A tryptophan on a helix of ChaB, a protein from Actinomycetes, lay beside a tyrosine and a run of charged side chains at the site where a nanobody was modelled to bind. Every structure and every change in binding described here came from computer prediction, and none was measured at the bench.

The target sequence: MAKTKPDPWASAYTVTSLKDAHEALTHLMPSPDAPPDVWREFYLRSADVYARVAEVDRGHHHEALYWAKRERAKAEGVESDER

The starting nanobody: QVQLQESGGGLVQPGGSLRLSCAASGFTLEVLDMSWVRQAPGEGREWVSDIWVEDGLIFYADSVKGRFTIARDNVKNTLYLLMDSLKSDDTAVYYCARFAQYKGPGRGREYWGQGTQVTVSS

Predicted complex (target, then binder):
Amino acid sequence: MAKTKPDPWASAYTVTSLKDAHEALTHLMPSPDAPPDVWREFYLRSADVYARVAEVDRGHHHEALYWAKRERAKAEGVESDER
Amino acid sequence: QVQLQESGGGLVQPGGSLRLSCAASGFTLEVLDMSWVRQAPGEGREWVSDIWVEDGLIFYADSVKGRFTIARDNVKNTLYLLMDSLKSDDTAVYYCARFAQYKGPGRGREYWGQGTQVTVSS
Repeated sequence: MAKTKPDPWASAYTVTSLKDAHEALTHLMPSPDAPPDVWREFYLRSADVYARVAEVDRGHHHEALYWAKRERAKAEGVESDER
Repeated sequence: QVQLQESGGGLVQPGGSLRLSCAASGFTLEVLDMSWVRQAPGEGREWVSDIWVEDGLIFYADSVKGRFTIARDNVKNTLYLLMDSLKSDDTAVYYCARFAQYKGPGRGREYWGQGTQVTVSS
């Protein structure tokens, strides 16, 4: 039976809790030796997931925003100087 | 040179305890946010715990809350994961990791140890 392969990020963008965001994003984490631009994209998209979760998981609004900020800071920290 | 080396894994029975260590060289753990991540055979990676520099904030995945404790020994420059009440679902290779940091040494790079195997079976 054939199975449609959705965008692997699609389910992460639909999670409704901080707990589920952590779980989804860990499954999407790149290989440790992936190129810097792959890691930067991961961090930026992770930040977007957390920012959305902040608006739907009201009990964790401030923590989710804090995680979003941290992921954005990681993206800014990714440099091309590691060659 | 920058290195992370995990140790302390092993074979334990359900309900048992282990203490994992992550020794760092080339940077000071006290000024870095650090993570434990695990990977079971054939599975994706699972985040386990974080300890952050800001206010010593500590976070755990729901699957390990109440059973695992992350700690940092600044004198020994070593990160720990104290694991109690181990279950078969905890079987995995455990990694300490340093993800990209906005500030601090090596800020533009991810560093991982080689991992230490934890096996929980009766």

That tryptophan, target W67, initially touched the binder's framework residue W47, along with W52 and F59 of CDR2, the second of its three binding loops. CDR3 reached toward target W39, Y43 and K74. Each design was compared with the parent sequence, meaning the best one up to that point.

The first design combined D33E+E110Q. In CDR1, D33 had formed a salt bridge with target R70, while E110 in CDR3 had rested against target W39 and Y43 and hydrogen-bonded to the latter. The pair merited a look because it improved predicted binding, and it became the parent sequence. E33 paired with target K74, Q110 hydrogen-bonded to both aromatic residues, and binder D55 gained a hydrogen bond to target Y66. The longer acid or the neutral amide may have helped, but neither was tested alone.

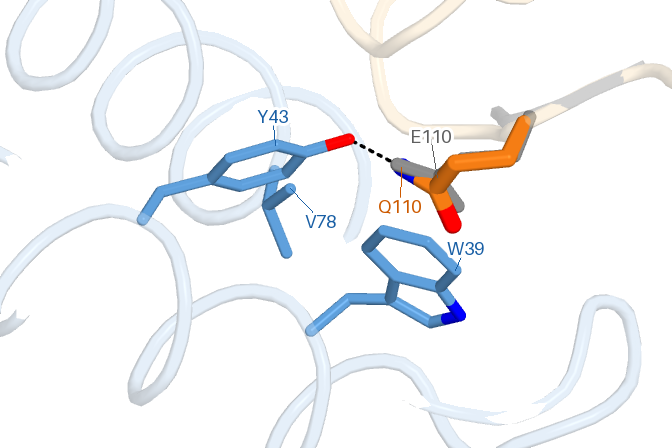
E110Q beside target W39, Y43 and V78, with the old side chain gray, the new one orange and target residues blue. The close-ups each come from a single predicted structure, whose polar contacts are dashed; the text follows the consensus of the predictions, so the two can differ.

D55G removed the CDR2 side chain that touched and hydrogen-bonded to target Y66. Carrying it, the binder was predicted to attach less firmly. Glycine only grazed the tyrosine, so the lost bond, perhaps together with a more flexible loop, was the likely cost.

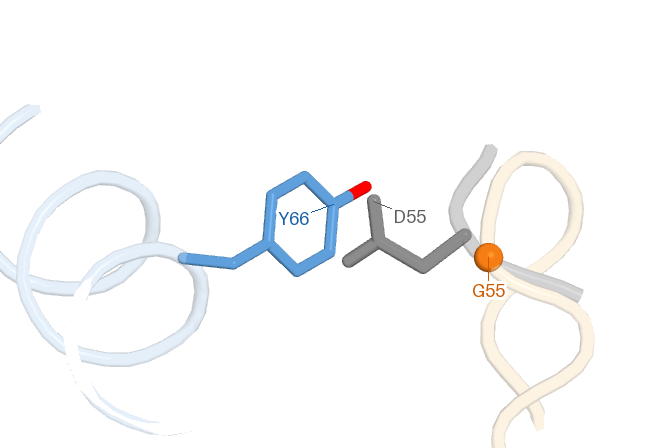
D55G near target Y66, with the old binder laid onto the new pose.

D50M replaced a CDR2 aspartate lying against target W67. The binder bearing it underperformed the parent sequence in the prediction. Methionine still met that tryptophan, but the pose shifted: binder W47, W52 and F99 lost contact with target T26, Y66 and M29, respectively, and binder E33 approached the like-charged target E71. These wider changes probably outweighed any benefit of a more hydrophobic side chain.

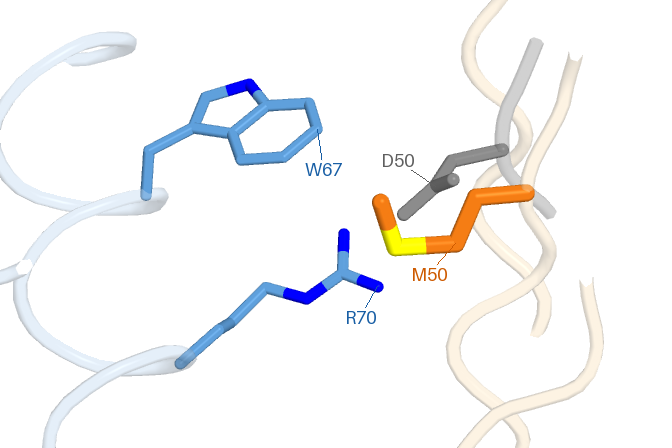
D50M beside target W67 and R70.

F59Y added a hydroxyl to the CDR2 ring that touched target E63 and W67. The substitution was of interest because it impaired modelled binding. Tyrosine kept those contacts, reached target Y66 and hydrogen-bonded to target E63, but the binder moved, and its framework R45 lost hydrogen bonds to the backbone of target M29 and P30. A local gain apparently came at a greater price elsewhere.

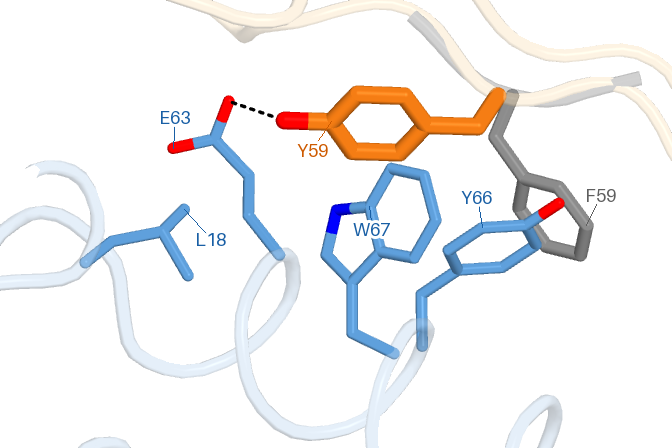
F59Y among target L18, E63, Y66 and W67, with the old binder laid onto the new pose.

A100E changed a CDR3 alanine that sat against target Y43 and K74 and hydrogen-bonded to that tyrosine through its backbone. With this substitution, the binder was expected to hold less firmly. Glutamate found no stable partner, the pose shifted, and binder R45 again lost its bonds to the target backbone. The longer, charged side chain probably did not fit.

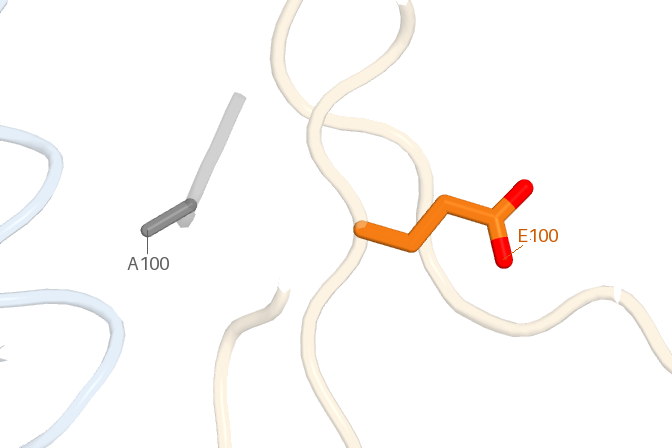
A100E, with the old binder laid onto the new pose and no target residue close enough to draw.

A100Y put a ring in place of the same alanine beside target Y43 and K74. This design fell below the parent sequence in predicted binding. Tyrosine touched target K74 and V78 but gave up both the packing and the backbone bond with target Y43. As with glutamate, size may have prevented the close approach that alanine allowed.

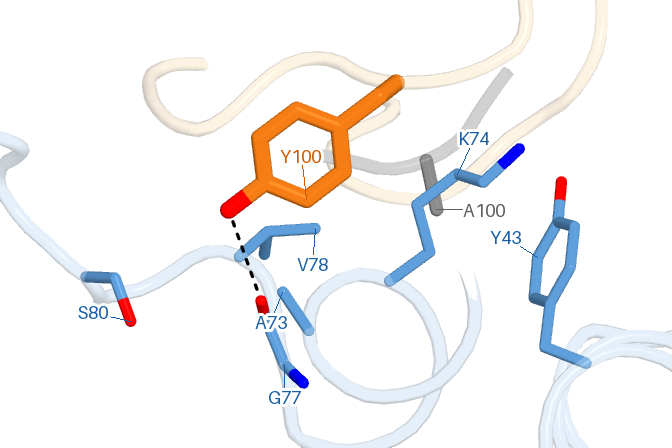
A100Y near target Y43, K74 and V78.

D50A+A100N altered both the CDR2 contact with target W67 and the CDR3 contact with target Y43 and K74. The pair was notable for greatly impairing predicted binding. No reliable pose emerged, so there were no contacts to interpret, and the loss could not be assigned to either substitution.

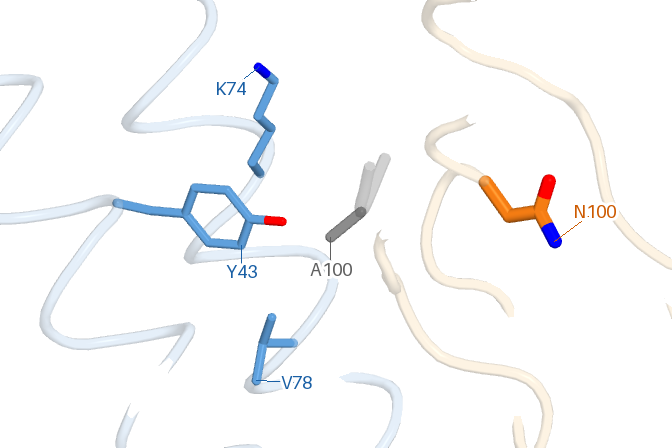
A100N near target Y43, K74 and V78, with the variant laid onto the earlier design's pose.

D55W exchanged the aspartate bonded to target Y66 for the largest side chain. Carrying it, the binder was predicted to attach far less firmly and could not be placed with confidence. Taken with the glycine result, this suggested that the position suited a compact polar group able to accept a hydrogen bond.

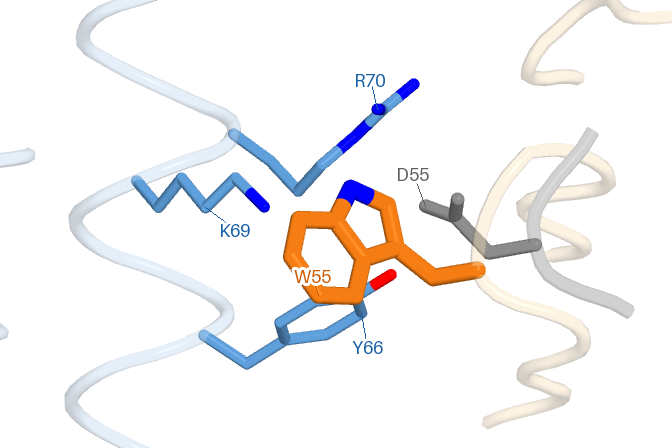
D55W near target Y66, K69 and R70, with the variant laid onto the earlier design's pose.

F99E put an acid in CDR3 where phenylalanine had nestled against target M29, W39 and K74. The resulting binder fell far short of the parent sequence in computed binding. Its pose was uncertain, but placing a charge against methionine and tryptophan would plausibly cost both hydrophobic packing and hydration.

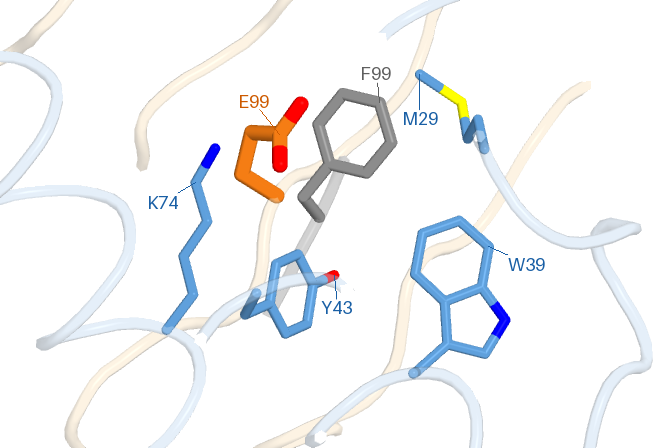
F99E near target M29, W39, Y43 and K74, with the variant laid onto the earlier design's pose.

F99L offered those same target residues, M29, W39 and K74, a smaller hydrophobic side chain. It deserved attention because it sharply impaired predicted binding, again leaving no dependable pose. Hydrophobicity alone therefore seemed insufficient, and the breadth and flat shape of the ring probably mattered.

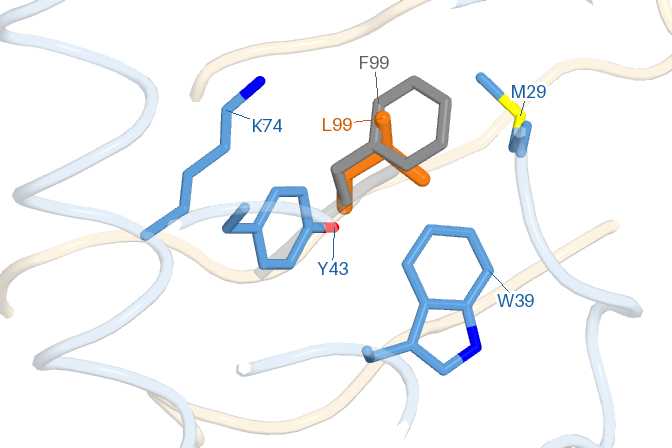
F99L beside target M29, W39, Y43 and K74.

W52L shrank a CDR2 residue spanning target Y66, W67 and R70. With it, the binder was expected to attach about as firmly as before, and the parent sequence was retained. Leucine kept target Y66 and R70 but lost W67, while binder R107 picked up target S80. Here a smaller hydrophobic group apparently did enough of the ring's work.

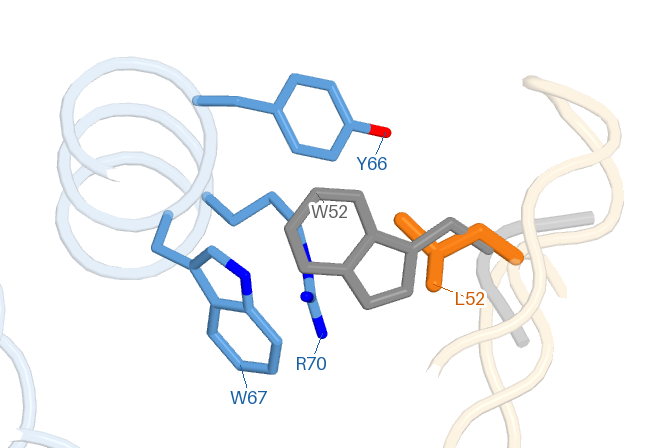
W52L beside target Y66, W67 and R70.

L57Y enlarged a CDR2 residue that had touched target Y66. The binder bearing it outperformed the parent sequence in the prediction and took its place. Tyrosine lay against target E63, Y66 and W67, hydrogen-bonding to the glutamate and the tryptophan, and binder F59 reached target H22. The ring and its polar tip probably more than repaid the loss of framework contacts with target M29 and T26.

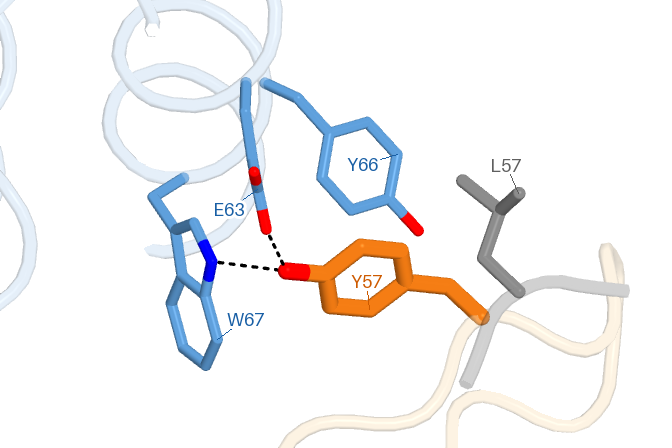
L57Y beside target E63, Y66 and W67.

Y102L+R107L changed CDR3, where Y102 had touched target A73, and R107 had lain along target G77, S80 and D81, hydrogen-bonding to the serine. The pair was instructive because it severely impaired modelled binding. L102 met target E76, L107 scarcely reached target D81, and binder E54 lost a salt bridge to target R70. Losing the arginine's reach and polarity may have contributed, though the two effects could not be separated.

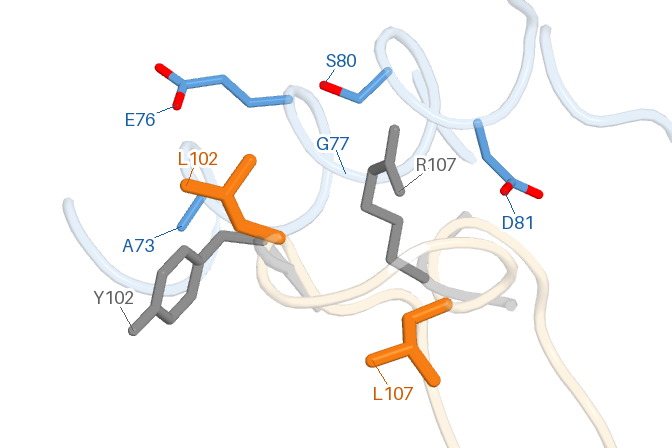
Y102L+R107L among target A73, E76, G77, S80 and D81.

F59D replaced the ring that now rested on target H22 and W67. Carrying it, the binder was predicted to hold less firmly. Aspartate kept only the tryptophan contact, and although binder E33 and D50 gained salt bridges to target R70, binder E54 lost its own. Together with F59Y, this pointed to a preference for a wholly nonpolar ring.

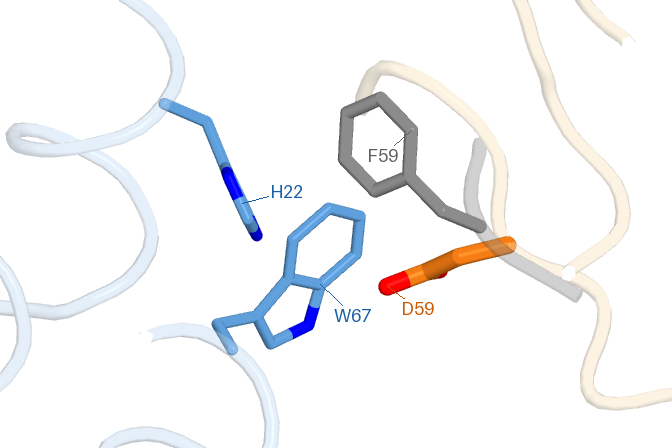
F59D beside target H22 and W67.

D50K reversed the charge of a residue that by now only brushed target W67. This design surpassed the parent sequence in predicted binding and was carried forward. Lysine lay against the tryptophan in a shifted pose, despite approaching the like-charged target K74. Binder E33 gained a salt bridge to target R70 and binder R45 regained target M29, while binder W47 and W52 left target W67. Since methionine had fared worse in an earlier parent, the positive charge may have mattered more than length alone.

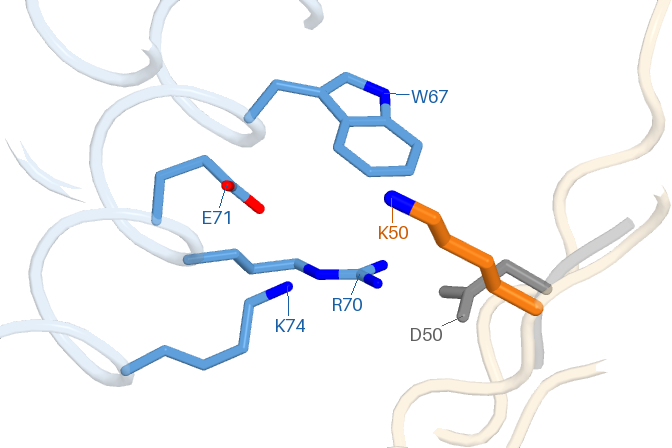
D50K among target W67, R70, E71 and K74.

Y57I removed the ring that touched target Y66 and W67 and hydrogen-bonded to target E63. It was worth noting because it left predicted binding about the same, and the parent sequence kept its tyrosine. Isoleucine touched only target Y66, and binder K50 lost target W67. The contacts did not explain why tyrosine had helped earlier yet was dispensable here.

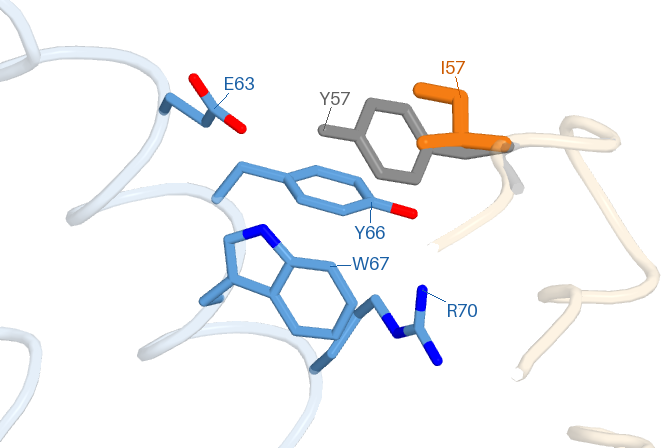
Y57I near target E63, Y66, W67 and R70.

E33W replaced the CDR1 glutamate that now formed salt bridges with target R70 and K74. With tryptophan there, the binder was expected to attach far less firmly. No trustworthy pose was found, but a bulky neutral ring could not have supplied those salt bridges and may also have crowded the helix.

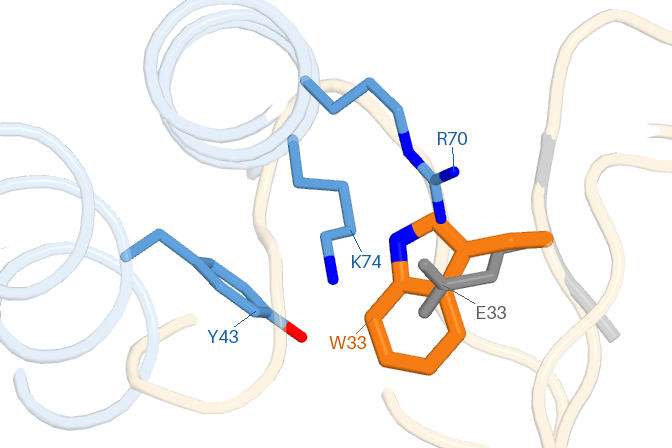
E33W near target Y43, R70 and K74, with the variant laid onto the earlier design's pose.

The best design of the series carried D33E+D50K+L57Y+E110Q. It ranked far above the start in predicted binding, and its interface was modelled with confidence.

Its sequence: QVQLQESGGGLVQPGGSLRLSCAASGFTLEVLEMSWVRQAPGEGREWVSKIWVEDGYIFYADSVKGRFTIARDNVKNTLYLLMDSLKSDDTAVYYCARFAQYKGPGRGRQYWGQGTQVTVSS

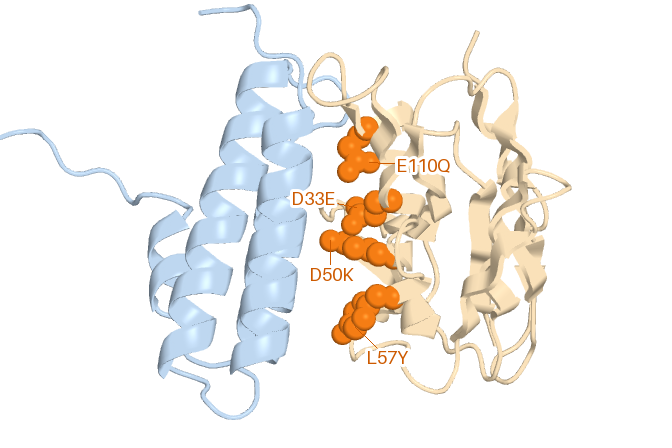
The whole final complex, with the target pale blue, the binder pale orange and side chains that differ from the start as orange spheres.

Against ChaB, the predictions favored an acid at binder position 33 to meet target R70 and K74, and phenylalanine at 99, which finally lay against target Y43, K74, G77 and V78. Around target Y66 and W67, they favored lysine at binder position 50, aspartate at 55 and phenylalanine at 59. Tyrosine beat leucine at 57, although isoleucine later did as well, and position 52 tolerated leucine when tested. Glutamine at 110 suited target W39 and Y43, with the caveat that it arrived together with D33E. The binder's framework residues V37, R45, W47 and W112, never varied, completed the interface around target M29.

The predictions disfavored enlarging binder A100, removing the ring at 99, adding polarity at 59, and placing methionine at 50, glycine at 55, tryptophan at 33 or 55, or leucines at both 102 and 107. They also favored judging a substitution by the whole interface, since a new hydrogen bond or salt bridge sometimes came with the loss of contacts elsewhere.